Engineer: The target is an ABM domain-containing protein from the Bacteroidota/Chlorobiota group: MNRILFQINYDVFPDKREEYIQTIKELESYMRSHTDHNYMVVEDKNKTNSFTEVYILKDEAEFDGMEDEMDDTIYSLTTKILSQYVVDGKTRYSTFYEVN

The starting binder is an antibody Fv: VH: QVQLLESGGKLVKPGGSLRLSCAASGFTFSKRSMIWIRQAPGKGLEWISYINGSGDTIIYADSLMGRFTISRDNAKNSLYLQMNSLRTEDTAVYYCAREGGFLDGLAEAPYGLDHWGQGTLVTVSS VL: DIVMTQSPLSLPVTPGEPASISCRSSQSLLYKDVADLLEWYLQKPGQSPQLLIYLAHLRASGVPDRFSGSGSGTDFTLKISRVEAEDAGVYYCMQSLEYPYTFGGGTKVEIK

The two are predicted to dock like this:
């Protein structure tokens, strides 16, 4: 009935921008070939180096199962991003339900 | 607000059994791995057992020798530790703790034990 | 099991002064060449532990920036730049690279 929009927002160090983009593109490519999730990464138009990972999930079951479905590759890439590129390791989350 | 509340600790004789509970609230319990940690009086911290969100992966410290069973009931937001064949060296405060998560907006950190209960005291004595 | 060794066992500190706590692991905590899986916890008197640092250097939410973690491989340090009275308690390091997760023996920080 209601799809879920799930977002993870964070700031990336300016001097790590190129490394971050290389890594997030690798993650995005891996996600597309190994999951059915609609996944994309966007940058805030008004805040340079503020990135958001966006998931569109079909239902609660897909959303609740996401953490358990992280394989070693996804886990490693996400750990690299958080540890090396994200300012203070701080992430901001938003979850929305589709209307209708 | 994230809360973890242990209960069930009491005085038990050696060889006895006891079931501990941990009530969770303020987060999506089924998305988070949970861990039992214990601390003997005046001593440091000891990891006991792990269970993932779905409950299909469970790991125990070897020192327990099959005496303890971790379980969870995601419909009741509850974590359990069944302790059998209790020994005096099992005397400790028992904590439930939540492992961090990448995909949960209430994570204090994506790694480590990001929230701990207040603990419940188990005393094993004749 | 990975053995975690902390020093010192006890650390009396004057308020406003820095403090430094060492943690060593019996093997490298480096995960896939991307990060060290080492955490620091503080257990204040009469309380349960609270997470301070994860991935060796990142502060958990709400942790003041006077706390900083550093190190890699097998040698790690927690620093408090200016100790406050509320920082008293026992500090533990923990490795989360492999099960069982193991803790250091603790460092008791006392305010003089």
């Amino acid at each position: 009935m209601n799809r879920i929009l799930f977002q993870i927002n964070y700031d990336v160090f300016p001097d790590k921008r190129e490394e971050y983009i290389q890594t997030i593109k690798e993650l995005e490519s891996y996600m597309r070939s190994h999951t059915d999730h609609n996944y994309m990464v966007v940058e805030d138009k008004n805040k340079t180096n503020s990135f958001t990972e966006v998931y569109i999930l079909k239902d609660e079951a897909e959303f609740d199962g996401m953490e358990d479905e992280m394989d070693d590759t996804i886990y490693s890439l996400t750990t690299k991003i958080l540890s090396q590129y994200v300012v203070d390791g701080k992430t901001r989350y938003s979850t929305f339900y589709e209307v209708n | 607000q994230v809360q973890l509340l242990e209960s069930g600790g009491k005085l038990v004789k050696p060889g006895g059994s006891l079931r501990l509970s941990c009530a969770a609230s303020g987060f999506t319990f089924s998305k988070r791995s949970m861990i039992w940690i214990r601390q003997a009086p005046g001593k440091g911290l000891e990891w006991i057992s792990y269970i993932n969100g779905s409950g299909d992966t469970i790991i125990y410290a070897d020192s327990l020798m099959g005496r303890f069973t971790i379980s969870r009931d995601n419909a009741k937001n509850s974590l359990y530790l069944q302790m059998n064949s209790l020994r005096t060296e099992d005397t400790a405060v028992y904590y439930c703790a939540r492992e961090g998560g990448f995909l949960d907006g209430l994570a204090e950190a994506p790694y480590g034990l990001d929230h701990w209960g207040q603990g419940t005291l188990v005393t094993v004595s004749s | 099991d990975i053995v975690m060794t902390q020093s010192p066992l006890s650390l009396p500190v004057t308020p406003g002064e820095p403090a430094s706590i060492s943690c060593r692991s019996s093997q490298s905590l480096l995960y896939k060449d991307v990060a060290d899986l080492l955490e620091w916890y503080l257990q204040k008197p009469g309380q349960s532990p609270q997470l301070l640092i994860y991935l060796a250097h990142l502060r958990a939410s709400g942790v003041p920036d006077r706390f900083s973690g550093s190190g890699s491989g097998t040698d790690f340090t927690l620093k408090i730049s200016r100790v406050e009275a509320e920082d008293a308690g026992v500090y533990y390091c923990m490795q989360s690279l492999e099960y069982p997760y193991t803790f250091g023996g603790g460092t008791k920080v006392e305010i003089k």

Where do they meet?

Analyst: Mostly on the target's helices. Numbering is sequential along each chain; binder residues carry VH or VL, and all others are the target's. In CDR-H3, VH Phe102 lies against Met70, Tyr75 and Thr78, and VH Leu103 against Phe6, Met66, Glu67 and Met70. The other VH loops meet acidic Asp64 and Asp68, while VL contacts run from Tyr75 to Gly89. All structures and binding effects here are model predictions, so experiments might disagree.

Engineer: Does the VH p.Lys31Tyr + VL p.Tyr54Gln mutant lose affinity?

Analyst: No, predicted affinity is about the same. VH Tyr31 adds contact with Phe63 and a hydrogen bond to Asp64, but VL Gln54 drops the bond to the Gly89 backbone. These may cancel. The starting design stays.

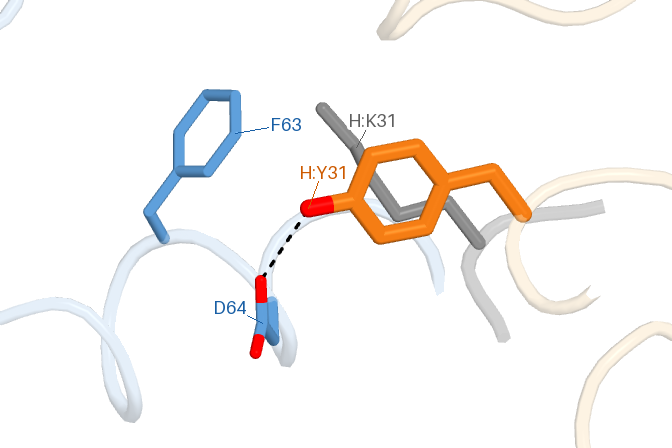
VH p.Lys31Tyr, with the old side chain gray, the new one orange, and target Phe63 and Asp64 blue. In every panel, a dashed line is a polar contact in that particular model; the text goes by what most predictions agree on, which may be fewer bonds.

Engineer: Any binding penalty from VH p.Leu103Asn + VL p.Val34Leu?

Analyst: Yes, a large predicted penalty. VH Asn103 gives up leucine's packing and its backbone hydrogen bond to Glu67, while VL Leu34 trades Thr79 for Ser76. An amide probably suits the greasy patch at Phe6 and Met66 poorly, though either replacement could be responsible.

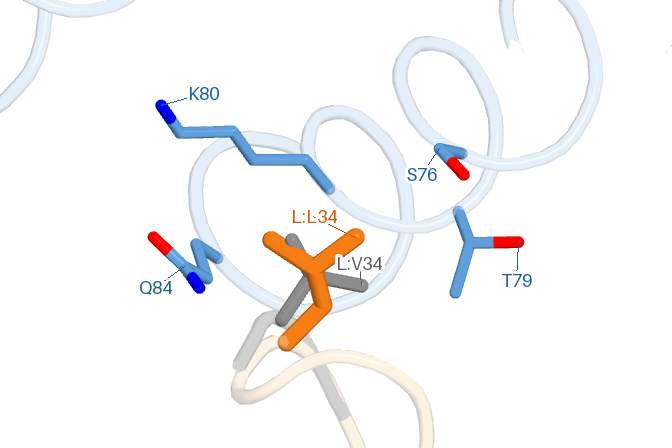
VL p.Val34Leu with target Ser76, Thr79, Lys80 and Gln84.

Engineer: If built, would VH p.Gly101Asn + VH p.Leu103Thr bind better than the starting design?

Analyst: Yes, it is expected to, and it becomes the best design so far. VH Asn101 rests against Glu67, which glycine only grazes. VH Thr103 retains Phe6, Met66 and the backbone bond to Glu67, and adds another hydrogen bond to that glutamate. Threonine's methyl and hydroxyl plausibly suit this mixed surface, but the two replacements' effects cannot be separated.

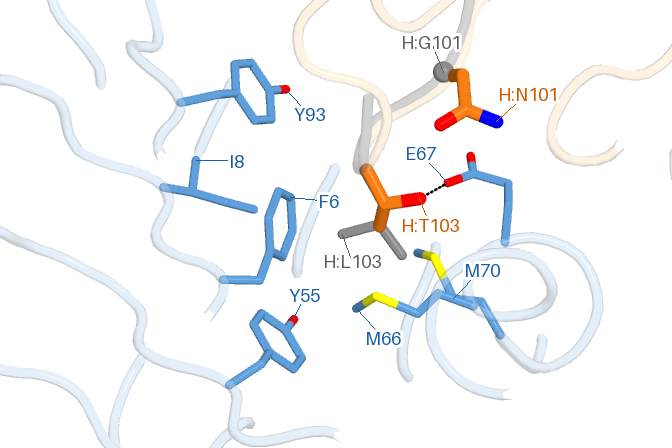
VH p.Gly101Asn + VH p.Leu103Thr with target Phe6, Met66, Glu67 and Met70.

Engineer: Is binding diminished with VH p.Phe102Thr + VH p.Thr103Ile?

Analyst: Yes, modelled binding is diminished. Of the ring's partners, Glu67, Met70, Tyr75, Thr78 and Leu82, VH Thr102 keeps only Thr78. VH Ile103 touches Met66 and Met70 but loses both bonds to Glu67. Either loss could matter.

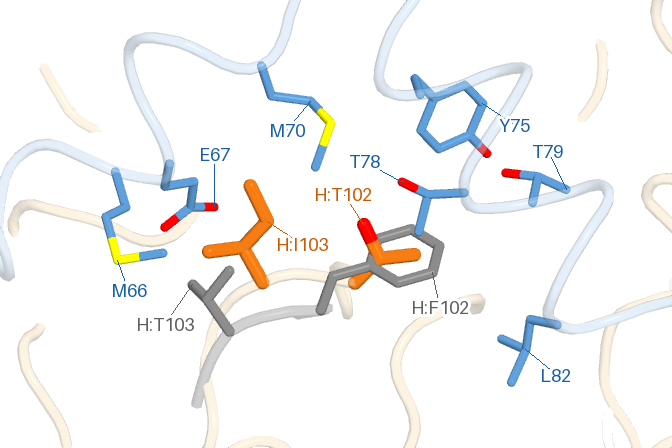
VH p.Phe102Thr + VH p.Thr103Ile with target Met66, Glu67, Met70 and Thr78.

Engineer: Does VH p.Pro110Met + VL p.Asp33Glu cost affinity?

Analyst: No, computed affinity is roughly preserved. VH Met110 exchanges Leu82 for Tyr75 and Thr78, perhaps an even trade, and either acid at VL 33 only brushes Gln84. Neither replacement is kept.

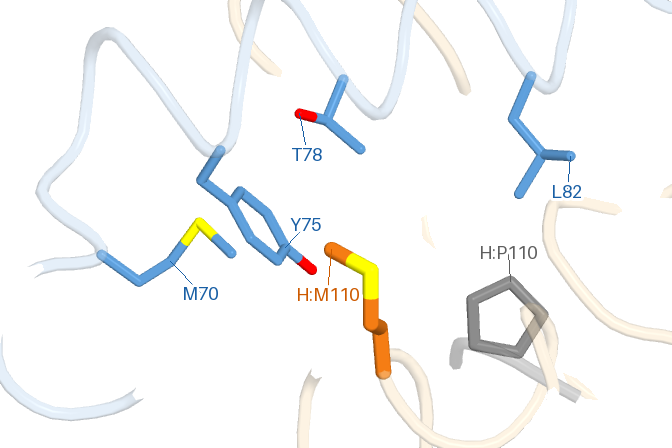
VH p.Pro110Met with target Met70, Tyr75, Thr78 and Leu82.

Engineer: Is there a penalty for VH p.Tyr111Asn + VL p.Val34Glu?

Analyst: Yes, a heavy one is predicted. VH Asn111 hydrogen-bonds to Tyr75 and VL Glu34 to Ser76, but both positions let go of Thr79. New polar bonds apparently cannot make up for the tyrosine and valine fitted around that threonine.

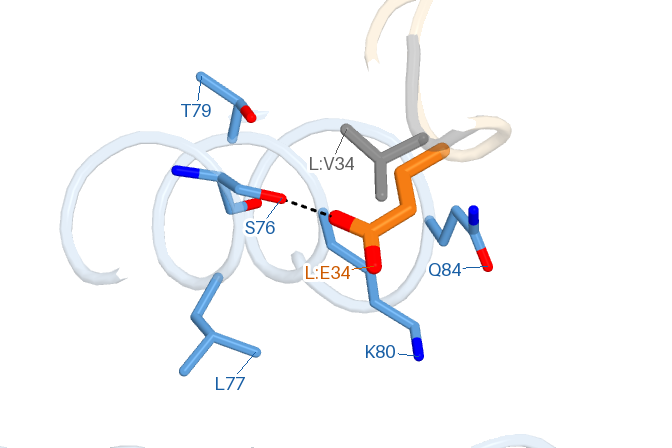
VL p.Val34Glu with target Ser76, Thr79, Lys80 and Gln84.

Engineer: Would a VH p.Thr28Asn + VH p.Gly53Phe mutant beat the best design so far?

Analyst: Probably not; they are predicted to be about even, so it is set aside. From positions previously just skimming the target, VH Asn28 bonds to Asp64 and VH Phe53 leans on Asp68. VH Ser54 loses its backbone bond to Asp68, possibly offsetting those gains.

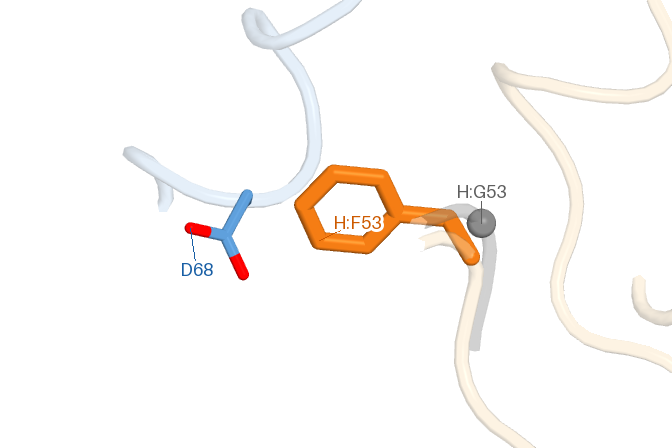
VH p.Gly53Phe with target Asp68.

Engineer: Does VH p.Lys31Arg + VH p.Phe102Ser diminish binding?

Analyst: Yes, predicted binding drops. Small, polar VH Ser102 loses the ring's packing and makes a backbone bond to Thr91 instead of Glu67 and Tyr93. The binder shifts, and VH Arg31 lacks lysine's bond to the Phe63 backbone. The missing ring may be what lets it slide.

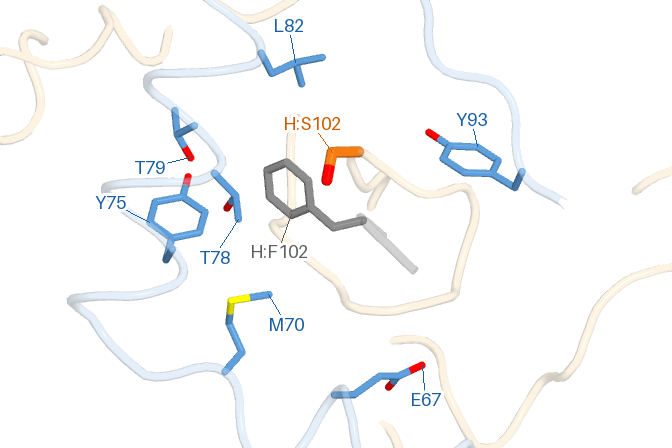
VH p.Phe102Ser with target Met70, Tyr75, Thr78 and Leu82.

Engineer: Does the VH p.Phe102Leu + VH p.Tyr111Asp mutant lose affinity?

Analyst: Yes, a loss is expected. VH Leu102 retains only glancing contact with Leu82 and Tyr93, and VH Asp111 leaves Thr79 to bond with Tyr75. Hydrophobicity alone may be insufficient at VH 102, although two aromatic rings disappear together here.

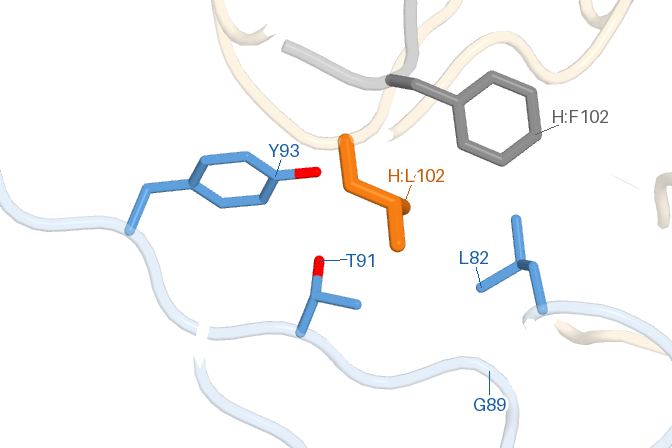
VH p.Phe102Leu with target Leu82, Thr91 and Tyr93, the old binder superimposed on the new pose.

Engineer: Any binding penalty from VH p.Ser30Arg + VH p.Lys31Arg?

Analyst: None; the prediction is a bonus, making this the best design so far. Where serine hardly reaches Asp64, VH Arg30 forms salt bridges with both Glu60 and Asp64. VH Arg31 keeps the bond to the Phe63 backbone and also pairs with Asp64. Long, positive side chains seem to suit this acidic patch. The same VH Arg31 scarcely engages alongside VH Ser102, so its contribution probably depends on its surroundings.

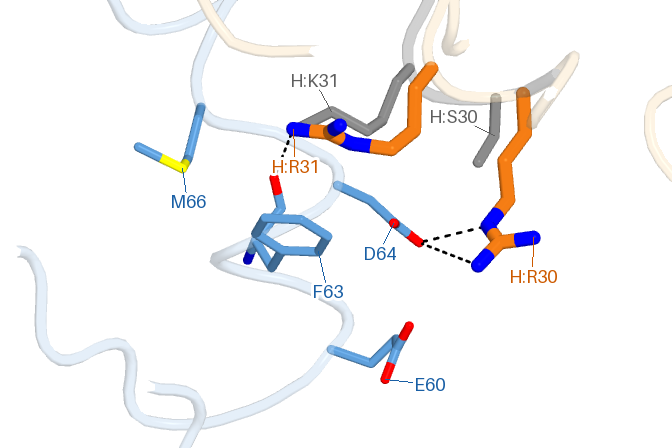
VH p.Ser30Arg + VH p.Lys31Arg with target Glu60, Phe63 and Asp64.

Engineer: Assuming VH p.Phe102Ala + VL p.Leu58Met were built, would it bind better still?

Analyst: Probably not; it is computed to fall far short. VH Ala102 keeps the backbone bond to Tyr93 but none of the packing, and neighboring VH Thr103 loses both bonds to Glu67. VL Met58 holds Gly89 but releases Leu82 and Asp88. The ring may also brace its own loop.

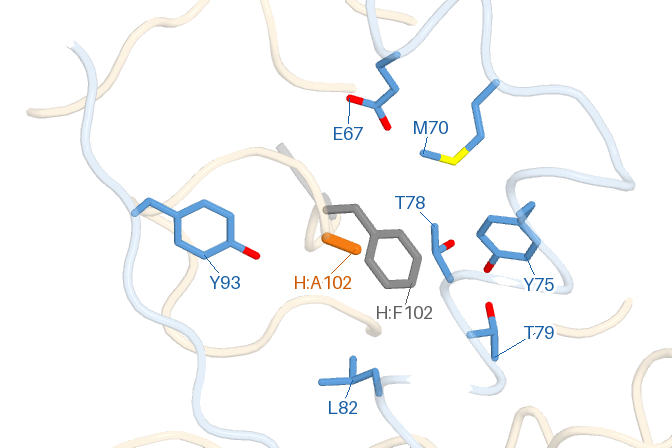
VH p.Phe102Ala with target Glu67, Met70, Tyr75 and Tyr93.

Engineer: Is binding diminished in the VH p.Arg30Asn + VL p.Ala35Pro mutant?

Analyst: Yes, sharply, according to the prediction. The binder cannot be placed reliably, so contacts do not explain this. Neutral asparagine cannot form arginine's salt bridges, and proline might distort CDR-L1 near Thr79 and Ser83, but either cause is conjecture.

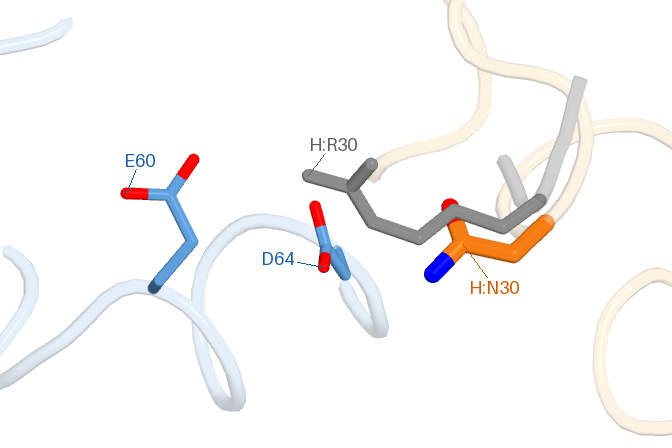
VH p.Arg30Asn with target Glu60 and Asp64, the mutant superimposed on the earlier design's pose.

Engineer: Is affinity lost with VL p.Tyr31His + VL p.Leu55Phe?

Analyst: Yes, modelled affinity falls steeply. VL His31 touches Tyr75 but lacks tyrosine's hydrogen bond to Asp72. VL Phe55 meets Thr79 and Ser83 as leucine does, yet the binder moves and VH Arg31 loses its bond to Phe63. The lost Asp72 bond or the added bulk could drive that movement.

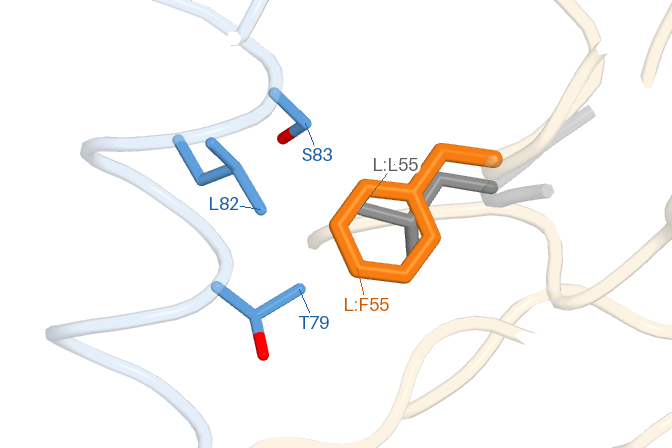
VL p.Leu55Phe with target Thr79, Leu82 and Ser83.

Engineer: Does VL p.Asp33Glu + VL p.Leu58Gln carry a penalty?

Analyst: Yes, a penalty is predicted. VL Gln58 only skirts Leu82, Asp88 and Gly89, where leucine sits snugly. VL Glu33 has no stable contact and also appears in an earlier neutral mutant, so losing the leucine is the likelier cause.

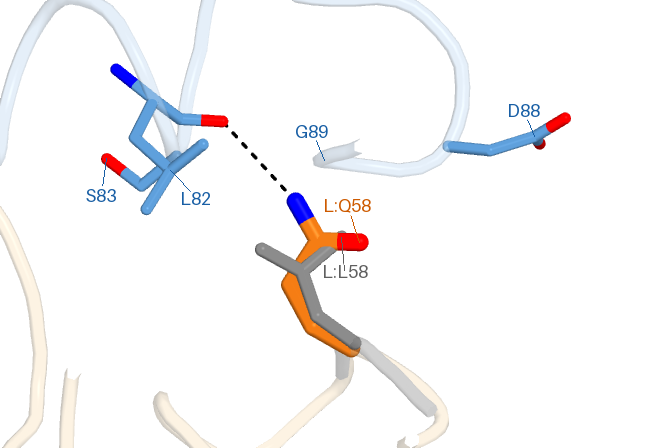
VL p.Leu58Gln with target Leu82, Ser83, Asp88 and Gly89.

Engineer: Would VH p.Asn52Asp + VH p.Gly100Leu, if built, outdo the best design so far?

Analyst: Probably not; its expected binding is far weaker. Both original residues are marginal contacts. VH Asp52 brings negative charge near Glu67, VH Leu100 finds no lasting partner, and the binder changes position. Charge repulsion and lost glycine flexibility are both plausible causes.

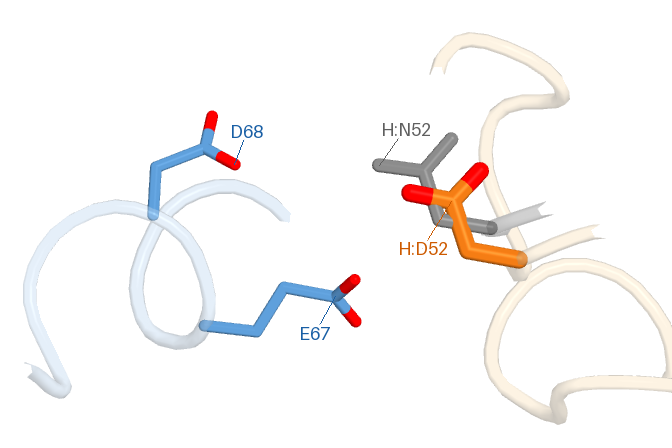
VH p.Asn52Asp with target Glu67 and Asp68.

Engineer: Which design is best overall?

Analyst: The one carrying VH p.Ser30Arg + VH p.Lys31Arg + VH p.Gly101Asn + VH p.Leu103Thr. It has a confidently modelled interface and is predicted to bind far better than the start: VH: QVQLLESGGKLVKPGGSLRLSCAASGFTFRRRSMIWIRQAPGKGLEWISYINGSGDTIIYADSLMGRFTISRDNAKNSLYLQMNSLRTEDTAVYYCAREGNFTDGLAEAPYGLDHWGQGTLVTVSS VL: DIVMTQSPLSLPVTPGEPASISCRSSQSLLYKDVADLLEWYLQKPGQSPQLLIYLAHLRASGVPDRFSGSGSGTDFTLKISRVEAEDAGVYYCMQSLEYPYTFGGGTKVEIK

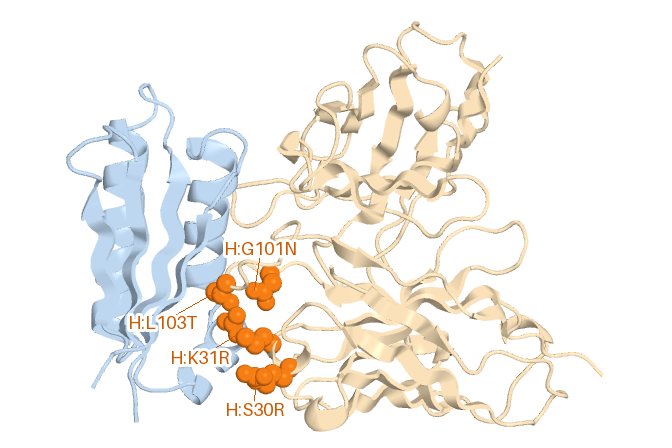
The whole final complex, with the target pale blue, the binder pale orange and the replaced side chains as orange spheres.

Engineer: What does this target want from a binder?

Analyst: The predictions favor arginines at VH 30 and 31 facing Glu60 and Asp64, and an aromatic VH Phe102 against Met70, Tyr75, Thr78 and Leu82, flanked by VH Asn101 and a hydroxyl-bearing VH Thr103 at Glu67. They favor keeping VH Tyr111 and nonpolar VL Val34 around Thr79, VL Tyr31 bonded to Asp72, and leucines at VL 55 and 58. They disfavor shrinking VH 102, putting polar side chains at VL 34 or 58, and adding negative charge near Glu67. Because every mutant pairs two replacements, each single-position preference remains an inference.